Engineer: This site mixes greasy side chains with charged and polar ones, so a binder has to cover the first without stranding the second away from water. The target is a BolA-like protein from Meloidogyne, and the binder is a nanobody, both numbered sequentially along the chain.

Target: MSSDNLQTESILKLLRGQFPEENGDVVKVEDISGGCGAMFKVSVESTQFEGIPKVKQHKMINEVLKKEIKEMHGIVIETKPLKK

Starting design: QVQLQESGGGLVQAGGSLRLSCAASGRTSSIKAVGWFRQAPGKEREFVAAILWRFDVEKYVDSVKGRFTISRDNSKNTVYLEMNSLKPEDTAVYYCGASESNKFTAMTVRRIDYWGQGTQVTVSS

This is the structural model for those sequences.
């Protein structure tokens, strides 16, 4: 369940722009710092990840959130390829 | 509005190498991804490889992994396909296709926005 704070919603919006739910992608964002906006856990399941290494899947997340990550103390990234 | 020109095709013996180029001109700032596709006689055009501009991440069809490398120059106006260890089954017309979408899901024959004219690759045994 994603957090209700505006920073969480902003991160969700950015990730859903790249990984649209209408394609079956699943995006979850959680503020794991008790709502302080310091640490986030992001989970993305996407067909776009099929056939590419985990490191490159994470590279895509880091690039989507490049500016936002600079304002965080930490981020946990989880990715899962989805089959077509 | 965007023009793509392939080059570098030809006849090569099995085990050989070729490098294809795809030069883009026109309104190239709208291009977010480029891919290579191929069509063998009597078969449908199929995906070979793609690269997403923003992420600098590549994807390949399984049959070419480890043998083909997609890349781009620093100007982002030319994309290459380096083809090594070529096999007769790689014989096809190779097309570059460009998309205004920075997503692998847009790198399909039906969703490509701009196509080149194709370059013939023939691999003899």
């Amino acid at each position: 369940m994603s957090s209700d704070n505006l920073q969480t919603e902003s991160i969700l919006k950015l990730l859903r722009g790249q990984f649209p739910e209408e394609n079956g992608d699943v995006v979850k964002v959680e503020d794991i710092s008790g709502g302080c906006g310091a640490m986030f856990k992001v989970s993305v399941e996407s067909t776009q990840f099929e056939g590419i290494p985990k490191v490159k899947q994470h590279k895509m997340i880091n690039e989507v959130l490049k500016k936002e990550i600079k304002e965080m103390h930490g981020i946990v990234i989880e990715t899962k390829p989805l089959k077509k | 509005q965007v023009q793509l020109q392939e080059s570098g095709g030809g006849l090569v013996q099995a085990g050989g190498s070729l490098r294809l180029s795809c030069a883009a001109s026109g309104r190239t700032s709208s291009i977010k991804a480029v891919g290579w596709f191929r069509q063998a006689p009597g078969k449908e055009r199929e995906f070979v490889a793609a690269i997403l501009w923003r992420f600098d991440v590549e994807k390949y069809v399984d049959s070419v992994k480890g043998r083909f490398t997609i890349s781009r120059d620093n100007s982002k106006n030319t994309v290459y396909l380096e083809m090594n260890s070529l096999k007769p089954e790689d014989t096809a017309v190779y097309y570059c296709g460009a998309s205004e979408s920075n997503k692998f899901t847009a790198m399909t024959v039906r969703r490509i926005d701009y196509w080149g004219q194709g370059t013939q690759v023939t691999v003899s045994s």

Analyst: All structures and binding effects here are computed estimates, untested by experiment. The nanobody's CDR2 loop lies mainly against a target helix bearing Lys56, Lys59, Met60, Glu63 and Val64. Its CDR3 loop reaches the target's Gln18, Pro20, Gln48 and Ile52.

Engineer: Does a candidate with L52I, R54Y and F104L bind more tightly than the start, our working design?

Analyst: No, far less tightly, by prediction. The binder's Leu52 only grazes the target's Met60, but Arg54 hydrogen-bonds to the backbone of target Glu63, and Phe104 rests on target Gln48 and Ile52. The candidate has no reliable modelled placement, so its new contacts are unknown.

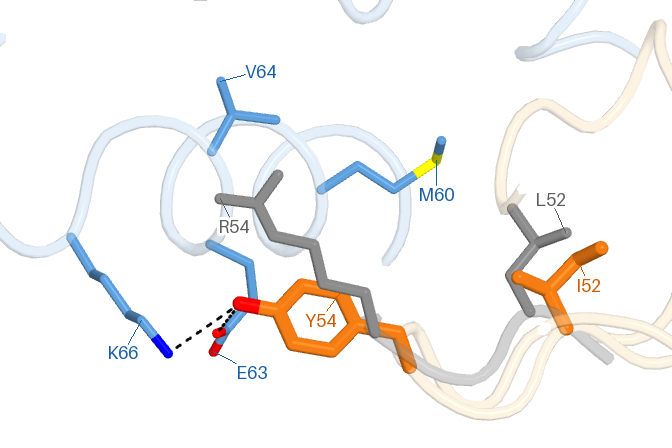
R54Y and L52I near target Met60, Glu63 and Val64, with old side chains gray, new ones orange and target residues blue. The close-ups each come from a single predicted structure, whose polar contacts are dashed; a bond that most other predictions lack is treated as absent in the text.

Engineer: What's the likely effect of F55Y with E58Q?

Analyst: Likely a large loss in binding. The binder's Phe55 nestles among target Gln18, Met60, Glu63 and Val64, while Glu58 forms a salt bridge with target Lys56. Tyrosine could push a hydroxyl into a partly greasy patch, and glutamine removes the charge, but no clear pose emerges to confirm either explanation.

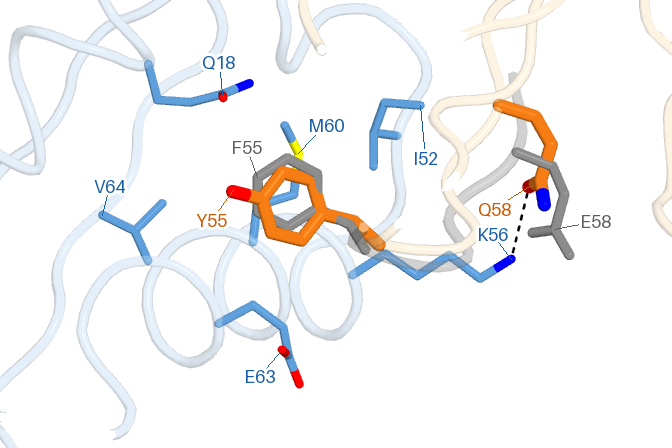
F55Y and E58Q with target Gln18, Lys56, Met60, Glu63 and Val64.

Engineer: Would R54D with E58Q be preferred for engaging the target?

Analyst: No, the working design is predicted to bind better. Aspartate would put a negative charge by the target's Glu63, where arginine donates a hydrogen bond, and the bridge to target Lys56 again loses its acid. Both could hurt, though the pose is uncertain.

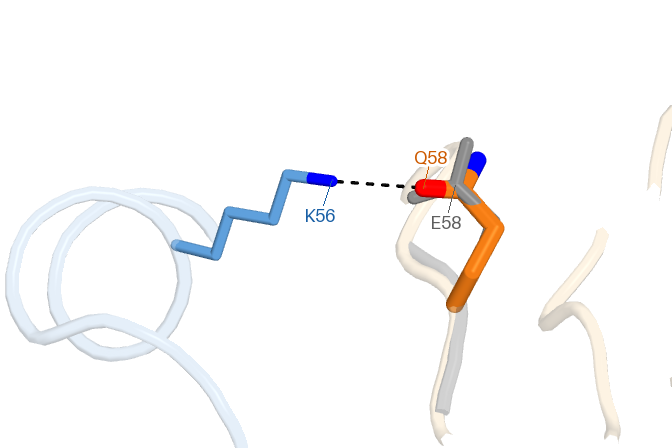
E58Q beside target Lys56.

Engineer: How do R54Y, F55L and D56E affect the thermodynamic favourability of binding?

Analyst: It goes down sharply in the prediction, with no dependable pose. These neighbours all meet the target helix, the binder's Phe55 and Asp56 using their backbones to hydrogen-bond with target Lys59. Changing them together may disturb that fit.

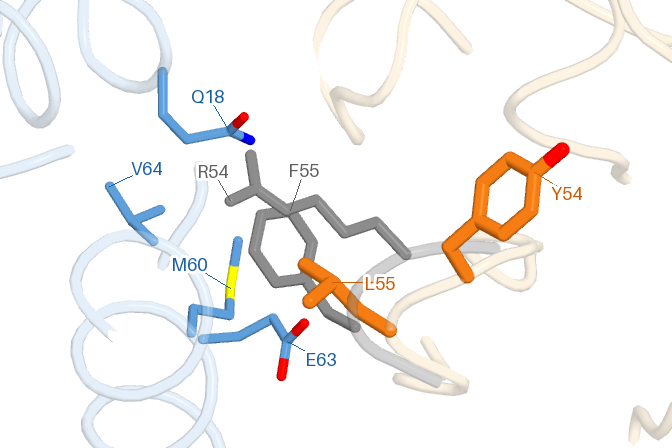
F55L and R54Y, overlaid on the earlier pose, with target Gln18, Met60, Glu63 and Val64.

Engineer: Suppose L52F and V57W are introduced. What happens to binding?

Analyst: It would probably weaken greatly. The binder's small Val57 sits against target Ile52 and Lys56, and its Leu52 lies at the edge of target Met60. Two aromatic rings may be too bulky here, although the model finds no settled arrangement to inspect.

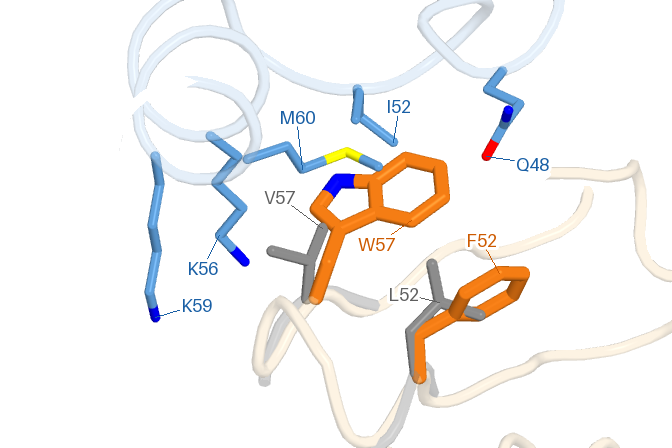
V57W and L52F, overlaid on the earlier pose, with target Ile52, Lys56 and Met60.

Engineer: Any binding benefit from K103R and F104N?

Analyst: None. The pair is a serious predicted liability and leaves the placement unresolved. The binder's Lys103 bonds to the backbone of target Gly17 and leans on Gln18, Pro20 and Gln48. Arginine keeps its charge, but asparagine at 104 offers the target's Ile52 a small polar group instead of a ring, plausibly a poor trade.

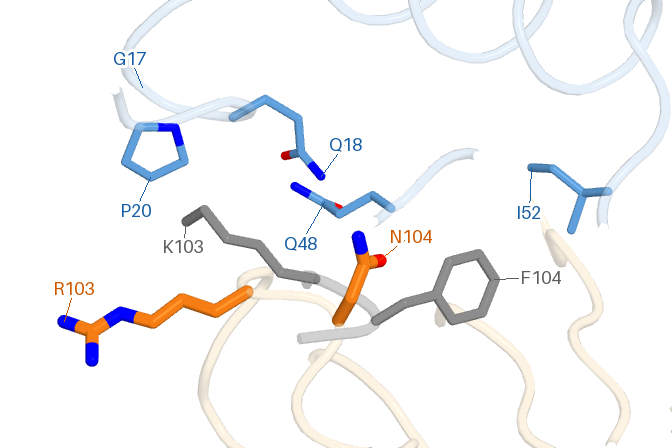
K103R and F104N, overlaid on the earlier pose, with target Gly17, Gln18, Pro20, Gln48 and Ile52.

Engineer: Does the candidate with S101G, T105Y and T108N bind more tightly?

Analyst: No, it is predicted to bind much less tightly, with no trustworthy pose. The binder's Ser101 and Thr108 make no lasting target contact, and Thr105 just brushes target Asn23, Thr47 and Gln48. Those contacts don't explain the loss; a change in CDR3 shape is one possibility.

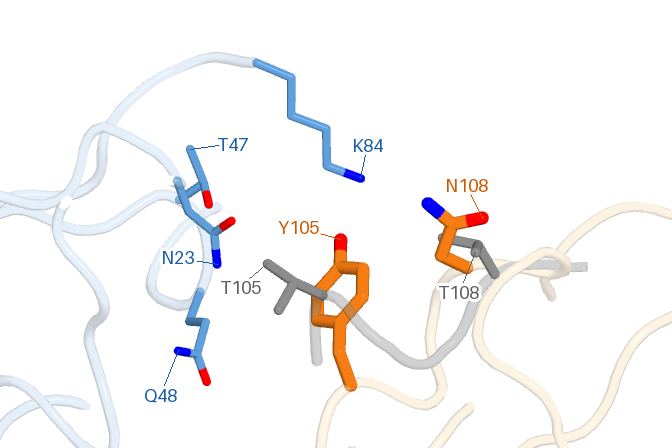
T105Y and T108N, overlaid on the earlier pose, with target Asn23, Thr47 and Gln48.

Engineer: What's the likely effect of L52M, R54P and V57P?

Analyst: Likely a large loss. Proline restricts the backbone and cannot donate a hydrogen bond. Putting it at both 54 and 57 may distort CDR2 where it meets target Glu63, Ile52 and Lys56. The new contacts, including methionine's, cannot be reliably placed.

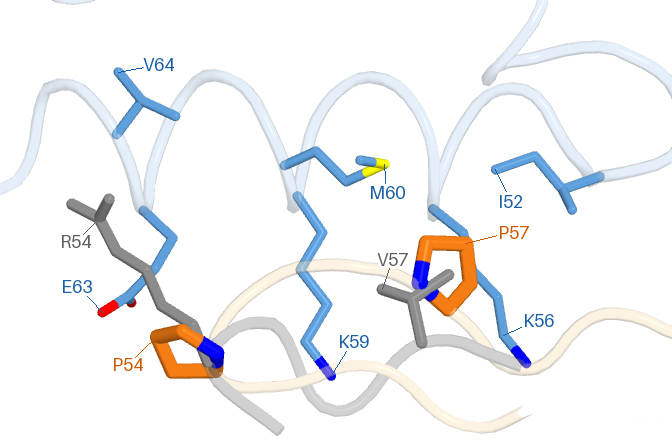
V57P and R54P, overlaid on the earlier pose, with target Ile52, Lys56 and Glu63.

Engineer: Would R54T with F55M be preferred over the working design?

Analyst: No; neither is predicted to bind appreciably better. Thr54 only skims the target's Glu63, losing arginine's hydrogen bond. Met55 still covers target Gln18, Met60 and Glu63, but gives up Val64 and the backbone bond to Lys59. New packing, of binder Val57 on target Lys59 and binder Phe104 on target Met60, may compensate. The working design stays unchanged.

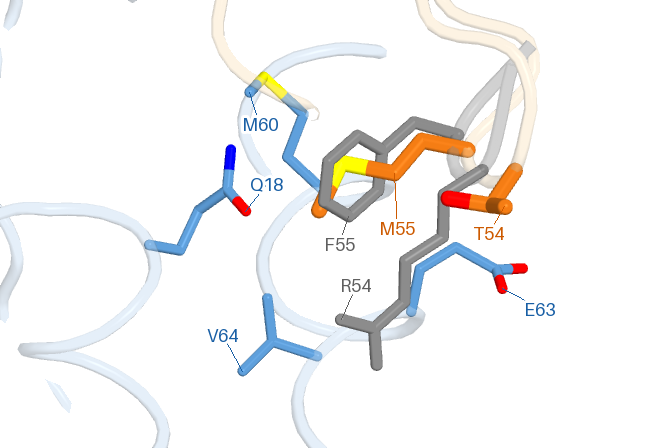
F55M and R54T with target Gln18, Met60, Glu63 and Val64.

Engineer: How do N102S, K103N and T105Y affect the favourability of binding?

Analyst: It goes up markedly in the prediction, and this becomes the working design. Ser102 keeps the backbone hydrogen bond to target Gln18. Asn103 loses lysine's bond to target Gly17 and makes only glancing contact. Where threonine barely reached, Tyr105 packs against target Pro20, Asn23, Asp25 and Gln48 and hydrogen-bonds with Asp25, Ser46 and Thr47. The binder's Lys59 also gains a bond to the target's Gln48 backbone.

A ring tipped with a hydroxyl suits this patch, supplying both surface and a polar partner. Still, T105Y also appears in the losing candidate with S101G and T108N, so context seems to matter, and the credit belongs to the set.

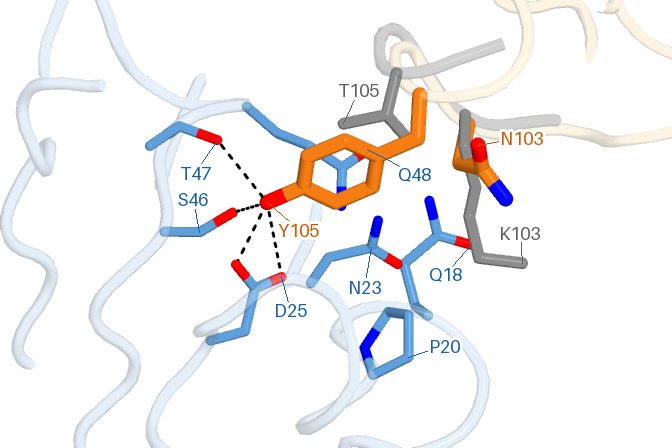
T105Y and K103N with target Gln18, Pro20, Asn23, Asp25, Ser46, Thr47 and Gln48.

Engineer: Suppose we add D56S, S102R and Y105F. What happens?

Analyst: Binding would probably weaken greatly, and the pose becomes doubtful. Phenylalanine keeps the ring at 105 but lacks the hydroxyl for the target's polar patch around Asp25. The other replacements alter residues whose backbones have bonded to target Lys59 and Gln18, so they may contribute too.

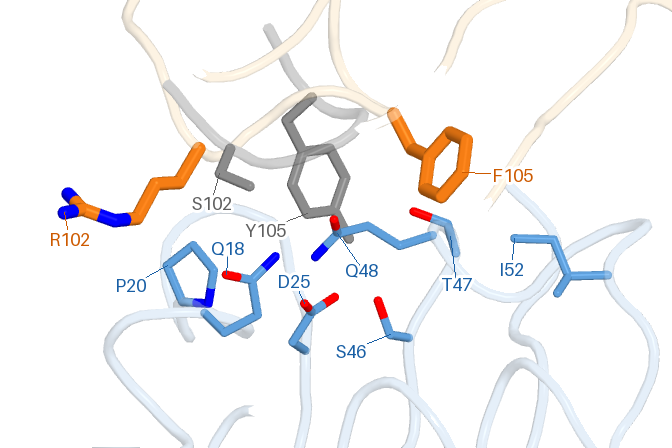
Y105F and S102R, overlaid on the earlier pose, with target Gln18, Asp25, Ser46 and Thr47.

Engineer: Any benefit from F55W, F104M and Y105R?

Analyst: None; they are a major predicted liability, with no convincing pose. Tryptophan may crowd the target's Met60 and Val64. The binder's Phe104, which now also bonds through its backbone to target Gln48, gives way to a flexible chain. Arginine could pair with target Asp25, but would not reproduce tyrosine's ring packing.

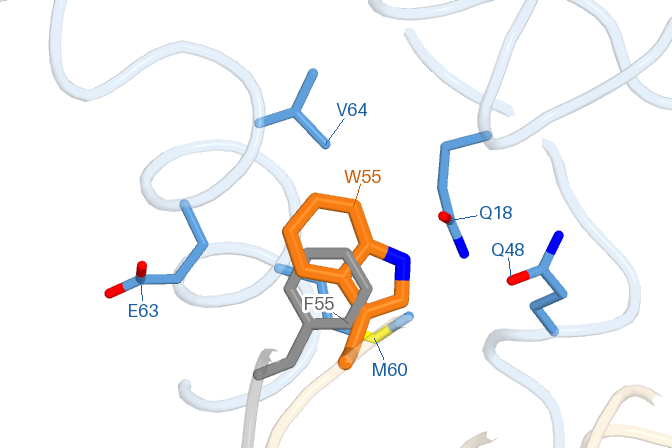
F55W with target Gln18, Met60, Glu63 and Val64.

Engineer: Does a candidate with F55Y, S102G and F104S bind more tightly?

Analyst: No, the prediction is far less tightly. Serine removes the ring covering target Gln48 and Ile52, glycine may loosen the backbone that holds target Gln18, and tyrosine again brings a hydroxyl toward target Met60 and Val64. With the placement undetermined, these remain inferences.

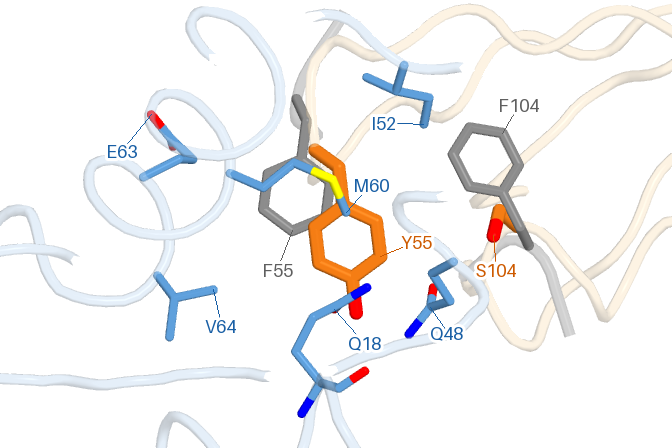
F55Y and F104S, overlaid on the earlier pose, with target Gln48, Ile52, Met60 and Val64.

Engineer: What's the likely effect of V34M and W53L?

Analyst: Likely a gain in binding, and both are carried into the working design. Neither position 34 in CDR1 nor 53 in CDR2 touches the target steadily, before or after. The binder's neighbouring Arg54, however, gains a salt bridge with target Glu63. Repacking within the nanobody may position that arginine better, though the two replacements can't be separated.

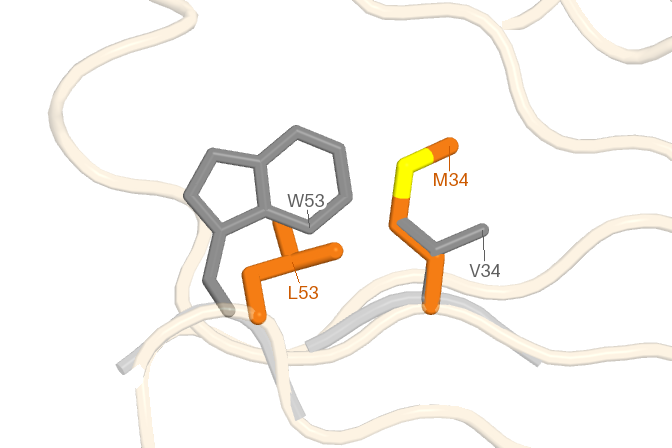
V34M and W53L, with no target residue close enough to be drawn.

Engineer: Would F55W with Y105W be preferred?

Analyst: No, the working design is predicted to bind far better. Both positions stay aromatic, yet the candidate lacks a credible pose. The larger rings may fit poorly by the target's Met60 and Pro20, and tryptophan cannot copy tyrosine's hydrogen-bond geometry near target Asp25.

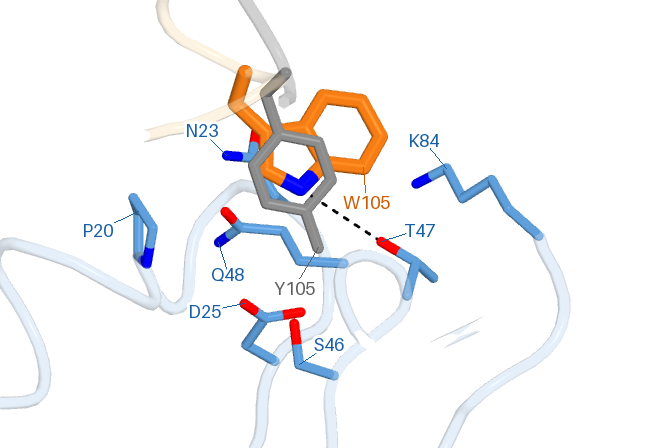
Y105W with target Pro20, Asn23, Asp25, Ser46 and Thr47.

Engineer: How do V57M, N103Q and F104A affect the favourability of binding?

Analyst: It drops steeply in the prediction, leaving the new contacts unknown. The binder's Val57 now sits on target Ile52 and Met60, where methionine may be too long, and alanine strips away Phe104's cover for that same isoleucine. Asn103 has little target contact to lose.

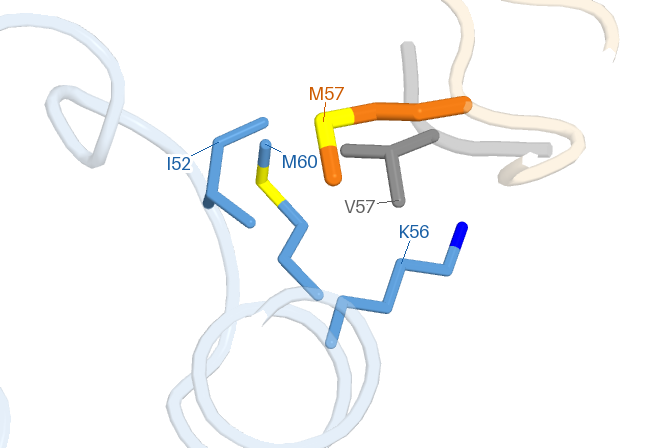
V57M with target Ile52, Lys56 and Met60.

Engineer: Suppose E58D, F104Y and Y105F are introduced. What happens?

Analyst: Binding would probably weaken a great deal, conservative as they look. Aspartate may fall short of the target's Lys56. The ring swap adds a hydroxyl near greasy target Ile52 and removes one from the polar patch at Asp25. No firm pose shows which matters most.

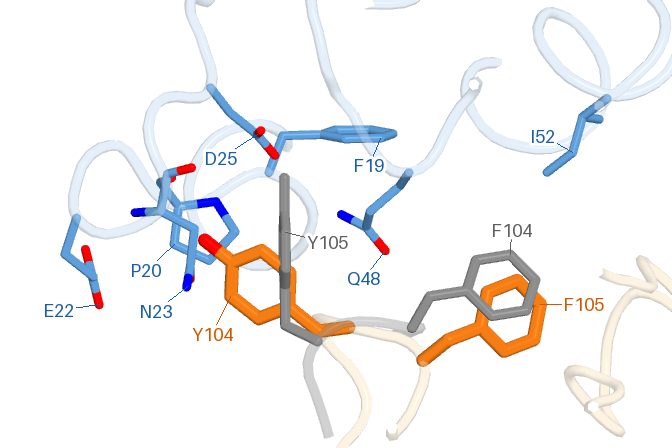
Y105F and F104Y, overlaid on the earlier pose, with target Pro20, Asp25, Gln48 and Ile52.

Engineer: Any benefit from R54F, V57S and Y105G?

Analyst: None. They are a large predicted liability, and the model cannot place the candidate reliably. Phenylalanine cannot form a salt bridge with target Glu63, serine offers little to target Ile52 and Met60, and glycine removes the whole side chain facing target Asp25.

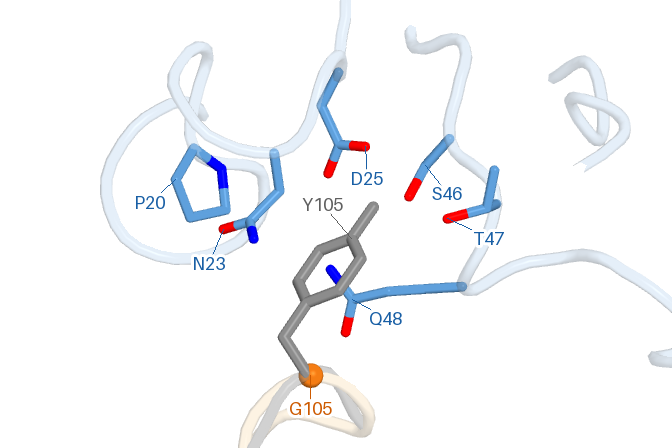
Y105G, overlaid on the earlier pose, with target Pro20, Asp25, Ser46 and Thr47.

Engineer: Which design comes out best overall?

Analyst: The one carrying V34M, W53L, N102S, K103N and T105Y. It is predicted to bind far better than the start, with moderate confidence in the modelled interface.

Final design: QVQLQESGGGLVQAGGSLRLSCAASGRTSSIKAMGWFRQAPGKEREFVAAILLRFDVEKYVDSVKGRFTISRDNSKNTVYLEMNSLKPEDTAVYYCGASESSNFYAMTVRRIDYWGQGTQVTVSS

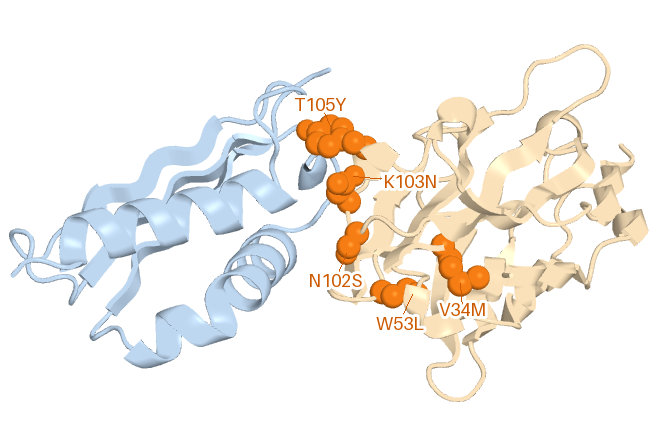
The final complex, with the target pale blue, the binder pale orange and side chains that differ from the start as orange spheres.

Engineer: So what does this target want from a binder?

Analyst: In CDR2, the predictions favor Phe55 against the target's Met60 and Val64, and compact Val57 against its Ile52 and Met60. Around them, Arg54 and Glu58 complement the target's Glu63 and Lys56. Threonine at 54 with methionine at 55 is tolerated in the starting design, without gain.

In CDR3, they favor Ser102 with its backbone bond to target Gln18, Phe104 over target Gln48 and Ile52, and Tyr105 reaching target Asp25, Ser46 and Thr47. Met34 and Leu53 together appear to help indirectly.

Since every candidate combines replacements, the warnings apply to combinations. The predictions disfavor those that put prolines in CDR2, enlarge 55 or 57, shorten or neutralize Glu58, replace Phe104, or give up the tyrosine at 105.